Antibody variants against a BrnT family toxin

This site on a BrnT family toxin from Acidithiobacillus poses a mixed chemical problem. Hydrophobic strand residues lie among lysines, arginines and an acidic loop, so an antibody must cover nonpolar surface while finding partners for the charges it buries.

Target sequence: MIIRRIRWDEQKHQSSLEKHGLDFRDADWVLESHYRLDVPVVRNDEMRLQSFAYVFEVLAVLSLAHAERGEESCIISFRKASAEEREMYHEWLENDFTD

Starting antibody Fv: VH: EVQLVESGGGLVQPGGSLRLSCAASGFDFDDKDMNWVRQAPGKGLEWVGEIRDELDIYTTHYAESVKGRFTISRDDSKNSLYLQMNSLKTEDTAVYYCAREEEVSHRATGIYAGFDPWGQGTTVTVSS VL: DIVMTQTPLSLSVTPGQPASISCKSSQSLLSKYGFTFLNWVLQKPGQSPQRLIYEVSNRFSGVPDRFSGSGSGTDFTLKISRVEAEDVGVYYCMQVRSLTTFGQGTKLEIK

This is the structural model for those sequences.
Amino acid sequence: MIIRRIRWDEQKHQSSLEKHGLDFRDADWVLESHYRLDVPVVRNDEMRLQSFAYVFEVLAVLSLAHAERGEESCIISFRKASAEEREMYHEWLENDFTD
Amino acid sequence: EVQLVESGGGLVQPGGSLRLSCAASGFDFDDKDMNWVRQAPGKGLEWVGEIRDELDIYTTHYAESVKGRFTISRDDSKNSLYLQMNSLKTEDTAVYYCAREEEVSHRATGIYAGFDPWGQGTTVTVSS
Amino acid sequence: DIVMTQTPLSLSVTPGQPASISCKSSQSLLSKYGFTFLNWVLQKPGQSPQRLIYEVSNRFSGVPDRFSGSGSGTDFTLKISRVEAEDVGVYYCMQVRSLTTFGQGTKLEIK
């Protein structure tokens, strides 16, 4: 049913995969997580999302930068969360998340 | 430690070329917009240009004073930013800084909040 | 291009006295998401520039509370309530609403 919701620049995908070891094809690990935290990032009149989730397949909190264009998500970067981002994510889970 | 280190400055004659490098460490370089800023002796800061991250396929923008002569590039696999300067003029004499566009969290939203860090600068002198 | 105009360009202040720096932009720095993209930068003698204030009035970590920013739209002010010797340097307002532009700088000296 829902087949193609994710796109990216292939040169960036290869660079990011080499640098971080995470494949943009697996972005749904974060995008479809029930425990996903979305942080909007604003530059001028533009907005993109930095999304965070713990991902069992990697045993880590992952960070996914993406822009939403209608029903498509354009993936910008995919990496493990920094120490500061992990702390922010765990604080959110403990204090603000509601199931 | 988050750090930027410029290199490649020097003395060059008018009409010459020079390539500056900026080495980044301590942060994820590939999802950051990067900037060059210069400062002529005894003068204020002048923005030179930017290179954005992959969302816009590394789109560059330049100050009018350098457009057509300067080219910004980056190599995310090497955490490096570059400034190619061609057709140099005496008015291009300055200390050149690289700077990372900084994102801060404000009211549960990331916003771009100027530049941090700045490098130490590298000096370019264009003189006959 | 958004032009940033600072006044005064030079300021000499007795230690312990207040200082005020004005910055005007040629266009509004308010975005549609409700953020005003005006920052302040300090360059101490012999140093690289360093961040001071973001989004009009928010001090970065390590910036003393004697620094305060205010303003909206096109008119902005940086105030130092009690100037100290370590405050000498050149202060720049900086817009990131559309590309990046700096004011001319205001040199702060102790007299």
């Amino acid at each position: 049913m829902i087949i193609r919701r994710i796109r990216w620049d292939e040169q960036k995908h290869q660079s990011s995969l080499e640098k971080h070891g995470l494949d943009f094809r697996d972005a749904d690990w974060v995008l479809e997580s029930h425990y996903r935290l979305d942080v909007p990032v604003v530059r001028n009149d533009e907005m993109r999302l930095q999304s965070f989730a713990y991902v069992f397949e990697v045993l880590a909190v992952l960070s996914l930068a993406h822009a939403e264009r209608g029903e498509e998500s354009c993936i910008i970067s995919f990496r493990k969360a920094s120490a500061e981002e992990r702390e922010m994510y765990h604080e959110w889970l403990e204090n603000d998340f509601t199931d | 430690e988050v750090q930027l280190v410029e290199s490649g400055g020097g003395l060059v004659q008018p009409g010459g070329s020079l390539r500056l490098s900026c080495a980044a460490s301590g942060f994820d370089f590939d999802d950051k917009d990067m900037n060059w800023v210069r400062q002529a002796p005894g003068k204020g800061l002048e923005w030179v240009g930017e290179i954005r991250d992959e969302l816009d396929i590394y789109t560059t923008h330049y100050a009018e004073s350098v457009k057509g002569r300067f080219t910004i590039s980056r190599d995310d696999s090497k955490n490096s930013l570059y400034l190619q300067m061609n057709s140099l003029k005496t008015e291009d004499t300055a200390v050149y800084y690289c700077a990372r566009e900084e994102e801060v969290s404000h009211r549960a939203t990331g916003i771009y909040a100027g530049f941090d860090p700045w490098g130490q600068g590298t000096t370019v002198t264009v003189s006959s | 291009d958004i032009v940033m105009t600072q006044t005064p360009l030079s300021l000499s202040v007795t230690p312990g006295q207040p200082a005020s720096i004005s910055c005007k932009s040629s266009q509004s720095l308010l975005s549609k998401y409700g953020f005003t993209f005006l920052n302040w930068v300090l360059q101490k003698p012999g140093q690289s520039p360093q961040r001071l204030i973001y989004e009009v009035s928010n001090r970065f970590s390590g910036v003393p509370d004697r620094f305060s920013g205010s303003g909206s739209g096109t008119d902005f002010t940086l105030k130092i309530s009690r100037v100290e010797a370590e405050d000498v340097g050149v202060y720049y307002c900086m817009q990131v609403r559309s590309l990046t532009t700096f004011g001319q700088g205001t040199k702060l000296e102790i007299k």

Every structure and binding effect here is a computed estimate, plausible perhaps, but never measured. Residues are numbered sequentially along each chain, and each round mutated the incumbent, the best design up to that point.

1. The first round combined heavy-chain I57S in CDR-H2 with G110Y in CDR-H3. I57 had grazed target D9, while G110 made backbone hydrogen bonds with target P40 and V42. Predicted binding was stronger, and both mutations were kept. S57 hydrogen-bonded to target K12, and Y110 retained the backbone bonds while covering target V39 and V41. The ring plausibly buried hydrophobic strand surface, though neither mutation was tested alone.

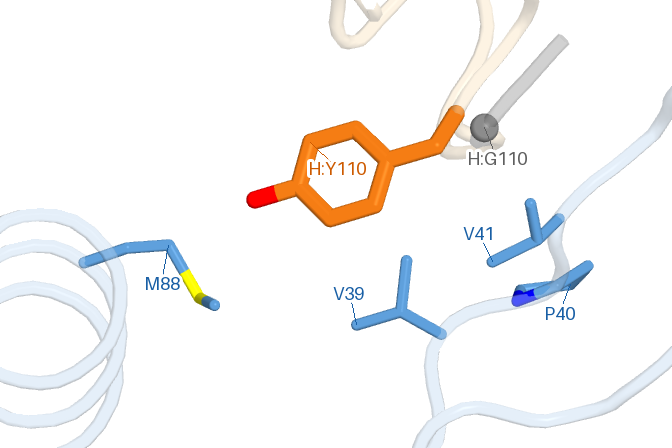
Heavy-chain G110Y, with the old residue gray, the new one orange, and target V39, P40, V41 and M88 blue. Only one of the repeated predictions is pictured each time, with dashes for its possible hydrogen bonds; the description keeps to bonds found in a majority of the models.

2. Heavy-chain D30Q and Y112I replaced a salt bridge partner of target K19 and a tyrosine that lay against and hydrogen-bonded to target R43. The variant scored level with the incumbent, which stayed. Q30 still touched K19, while I112 only brushed target V42 and R43. The contacts do not explain why these losses were tolerated.

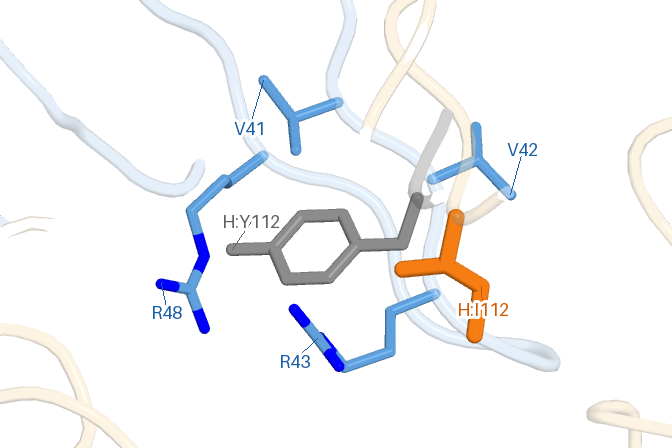
Heavy-chain Y112I beside target V41, V42, R43 and R48.

3. Heavy-chain D31I changed a CDR-H1 aspartate that formed a salt bridge with target R79. The modelled interface improved greatly, making this the incumbent. I31 rested against R79, and heavy-chain E54 gained a salt bridge to target K12 and a hydrogen bond to the backbone of target S16. Isoleucine may suit the arginine's aliphatic stem and let neighboring CDR-H2 settle better.

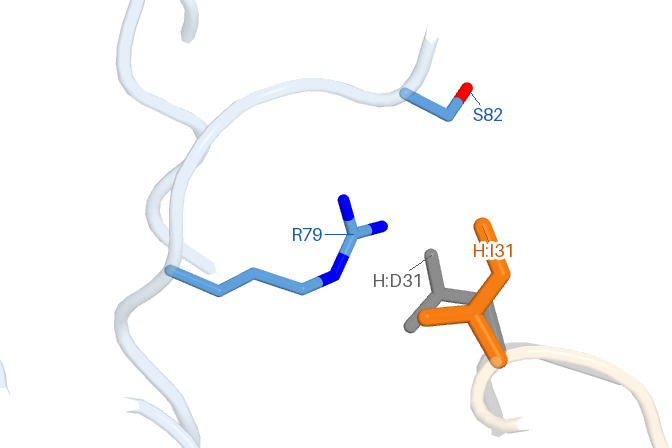
Heavy-chain D31I beside target R79 and S82.

4. Light-chain K32E and R97Y altered two partners of target D45: K32 bonded to it through its backbone, R97 through a salt bridge. Predicted binding was essentially unchanged, and neither was kept. E32 preserved the backbone bond despite the like charge, and Y97 hydrogen-bonded to D45, suggesting that this loop does not demand positive partners.

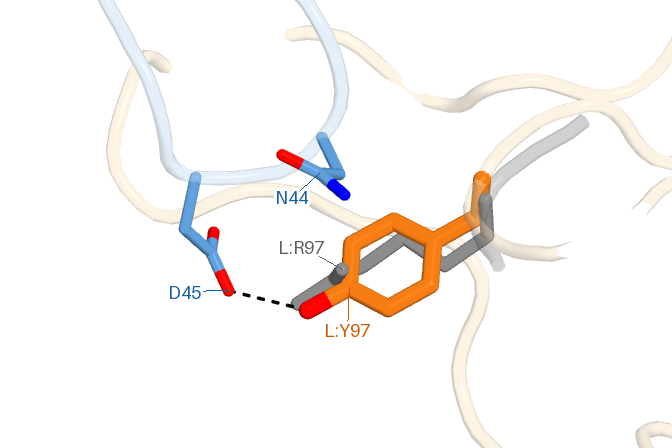
Light-chain R97Y with target N44 and D45.

5. Heavy-chain E103T accompanied light-chain Y33L. E103 had skimmed target V41 and R48, while Y33, in CDR-L1, lay across target V42, D45, E46 and M47. The pair was expected neither to help nor to hurt and was dropped. T103 made no lasting contact, and L33 reached all four of the tyrosine's partners, so a ring seemed dispensable there.

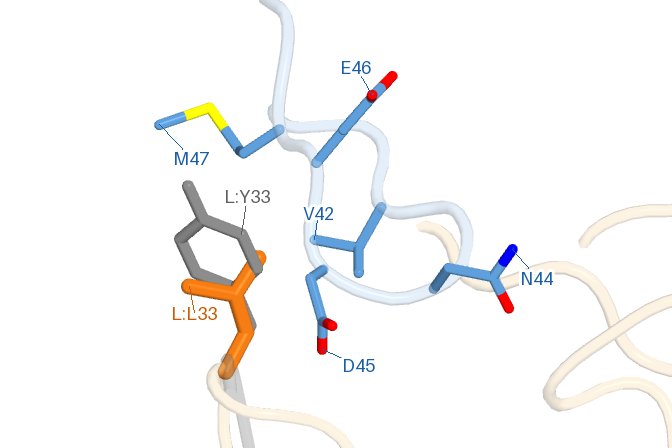
Light-chain Y33L with target V42, D45, E46 and M47.

6. Heavy-chain Y112Q and light-chain Y33K replaced one tyrosine resting on target R43 and another spanning target V42 and D45 to M47. This variant scored below the incumbent. Q112 made only glancing contact, and K33 did not hold M47. Lost nonpolar packing at either position could be responsible.

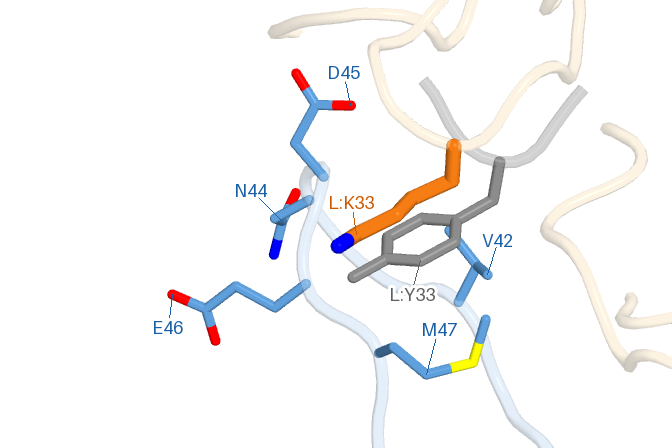
Light-chain Y33K near target V42, D45, E46 and M47.

7. Heavy-chain T109L was paired with light-chain R97Y. T109 had sat against target P40 and V42, and R97 had paired with target D45. The modelled interface deteriorated. L109 lost V42, while Y97 behaved as in round 4. Suspicion therefore fell on a poorly fitting leucine, although its effect was not isolated.

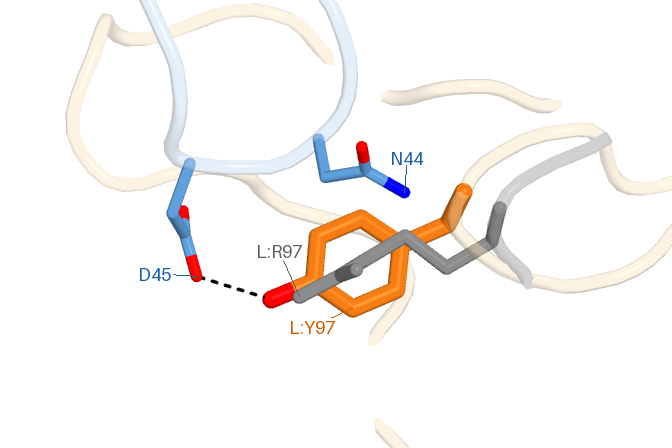
Light-chain R97Y beside target N44 and D45.

8. Heavy-chain Y112P, alone, replaced the ring lying against target R43. Predicted binding was weaker. P112 merely grazed target V42, and heavy-chain R52 and I31 lost their packing against target R43 and R79, respectively. In this incumbent, the tyrosine may have helped seat the surrounding loops.

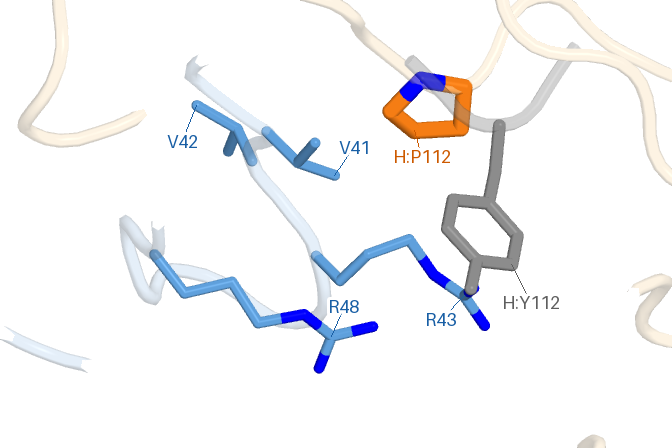
Heavy-chain Y112P with target V41, V42, R43 and R48.

9. Heavy-chain E54S came with light-chain V96E. Besides its salt bridge to target K12, E54 had hydrogen-bonded to target S15, S16, H20 and S77, whereas V96 scarcely reached target N44. The pair was expected to hurt badly. S54 kept only faint contacts, and E96 remained peripheral. Serine was probably too short, and lacked the charge, to sustain that network.

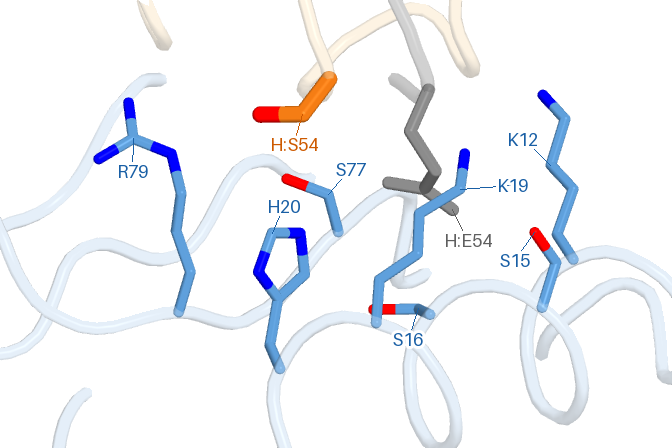
Heavy-chain E54S among target K12, S15, S16, H20 and S77.

10. Heavy-chain E54W and Y58T changed the same networked glutamate and a tyrosine that brushed target K19. The result scored far below the incumbent. The antibody shifted, with W54 lying against target V41, R43 and E46 to R48, and T58 making no stable contact. Tryptophan presumably could not fit the glutamate's polar niche.

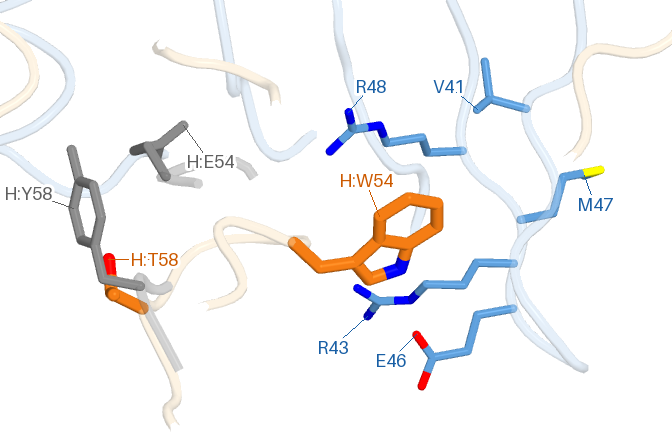
Heavy-chain E54W and Y58T with target V41, R43, E46, M47 and R48, the old binder overlaid on the new pose.

11. Light-chain Y33R and S98T replaced the tyrosine covering target V42 and D45 to M47 and a serine at the fringe of target N44. The modelled interface deteriorated sharply. R33 kept most of the packing and bonded to the D45 backbone, while T98 stayed marginal. These local contacts explain little, but heavy-chain E54 lost hydrogen bonds to target K12 and S16, hinting at a wider disturbance.

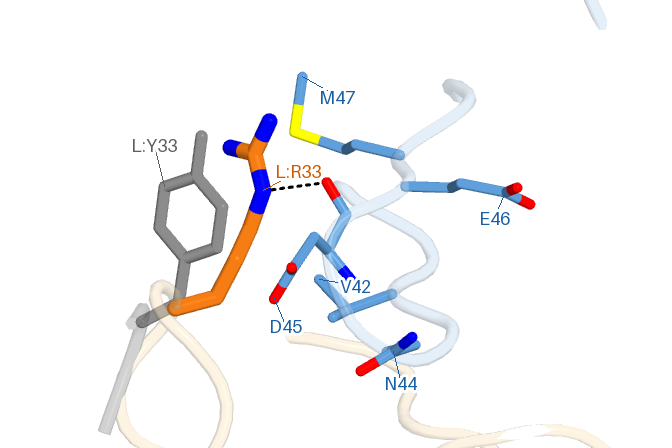
Light-chain Y33R with target V42, D45, E46 and M47, the old binder overlaid on the new pose.

12. Heavy-chain E54H changed only the glutamate linking target K12, S15, S16, H20 and S77. Predicted binding was much weaker. H54 found no lasting partner. Together with the serine and tryptophan variants, this suggested that the site needs glutamate's combination of reach, charge and hydrogen-bond acceptors.

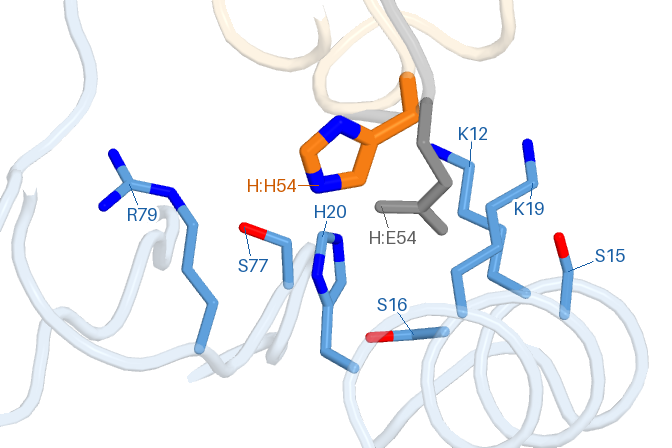
Heavy-chain E54H among target K12, S15, S16, H20 and S77.

13. Heavy-chain E103I and S105L both lay in CDR-H3, where E103 skimmed target V41 and R48 and S105 had no regular partner. The modelled interface improved, and this became the incumbent. I103 made no persistent contact and L105 just reached target V39 and M88, but heavy-chain Y110 gained packing against target F52. The benefit may have been indirect, through the loop's shape.

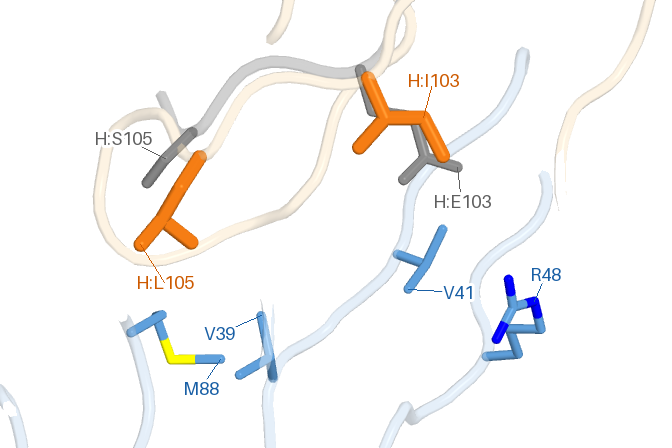
Heavy-chain E103I and S105L with target V39, V41, R48 and M88.

14. Heavy-chain Y112P was tried in the new incumbent, where the tyrosine contacted target V42 and R43. It scored about the same and was not adopted. P112 touched both only lightly. The contrast with round 8 suggested that the tyrosine's value depends on the rest of CDR-H3.

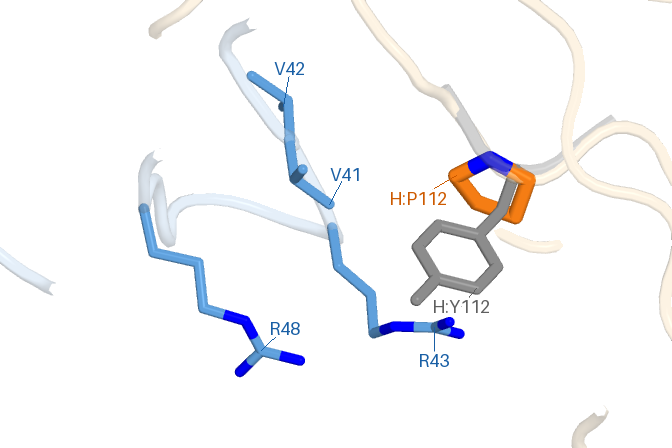
Heavy-chain Y112P near target V41, V42, R43 and R48.

15. Heavy-chain E50N altered a CDR-H2 residue with no consistent target contact. Predicted binding hardly moved, so the incumbent stood. N50 was likewise unengaged. Target R43 lost a salt bridge to heavy-chain E101 and gained a hydrogen bond to heavy-chain Y112, perhaps an even trade.

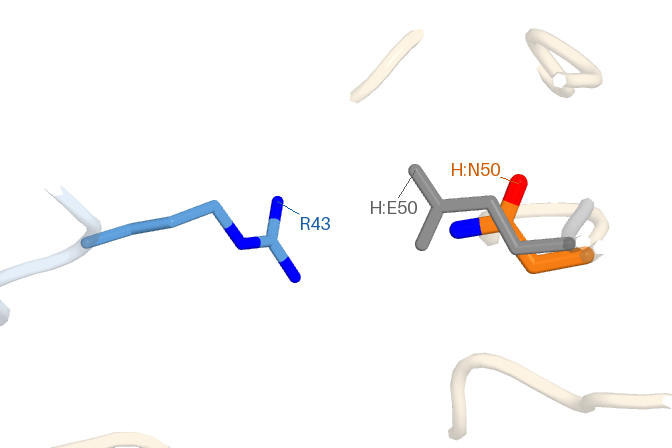
Heavy-chain E50N with target R43.

16. Heavy-chain L55F and Y112F were made together. L55 had nestled among target R48, A65, I76 and S77, and Y112 against target V42 and R43. The combination was expected to hurt severely. F55 packed against target S77 and R79 instead, F112 made little contact, and heavy-chain E54 lost part of its network. An oversized ring at position 55 is a likely cause, though Y112F may have contributed.

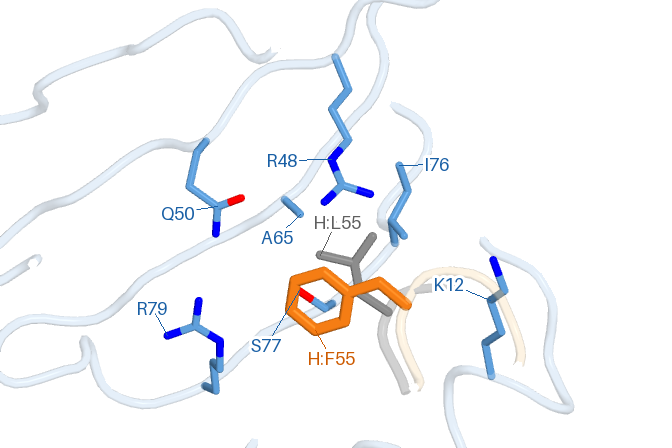
Heavy-chain L55F among target R48, A65, I76, S77 and R79.

The best design came from round 13 and carried heavy-chain D31I, I57S, E103I, S105L and G110Y. Its predicted binding was far stronger than the start's, and its interface was modelled with confidence.

Final sequence: VH: EVQLVESGGGLVQPGGSLRLSCAASGFDFDIKDMNWVRQAPGKGLEWVGEIRDELDSYTTHYAESVKGRFTISRDDSKNSLYLQMNSLKTEDTAVYYCAREEIVLHRATYIYAGFDPWGQGTTVTVSS VL: DIVMTQTPLSLSVTPGQPASISCKSSQSLLSKYGFTFLNWVLQKPGQSPQRLIYEVSNRFSGVPDRFSGSGSGTDFTLKISRVEAEDVGVYYCMQVRSLTTFGQGTKLEIK

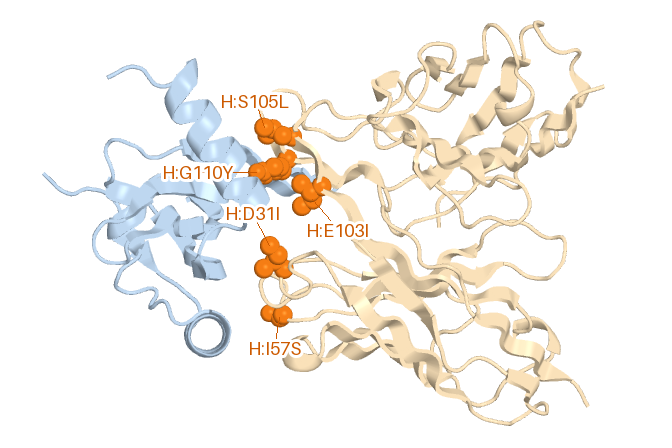
The final complex, with the target pale blue, the antibody pale orange and the side chains that differ from the start as orange spheres.

The predictions favor a glutamate at heavy-chain 54 for the polar cluster around target K12, beside a leucine at 55 for target A65 and I76. They prefer isoleucine to aspartate at heavy-chain 31, against target R79. Along the target's P40 to V42 strand, they favor backbone pairing, apparently with threonine at heavy-chain 109, tyrosine at 110 and hydrophobic residues at 103 and 105. Acidic heavy-chain D33, D56 and E101 met target R43 in the final model but were never varied. Light-chain 33 seems to need an uncharged packing residue such as tyrosine or leucine, and tyrosine is the safest choice at heavy-chain 112. The models argue most clearly against replacing heavy-chain E54 and, on evidence from paired mutations, against extra bulk at heavy-chain 55 or 109 and positive charge at light-chain 33.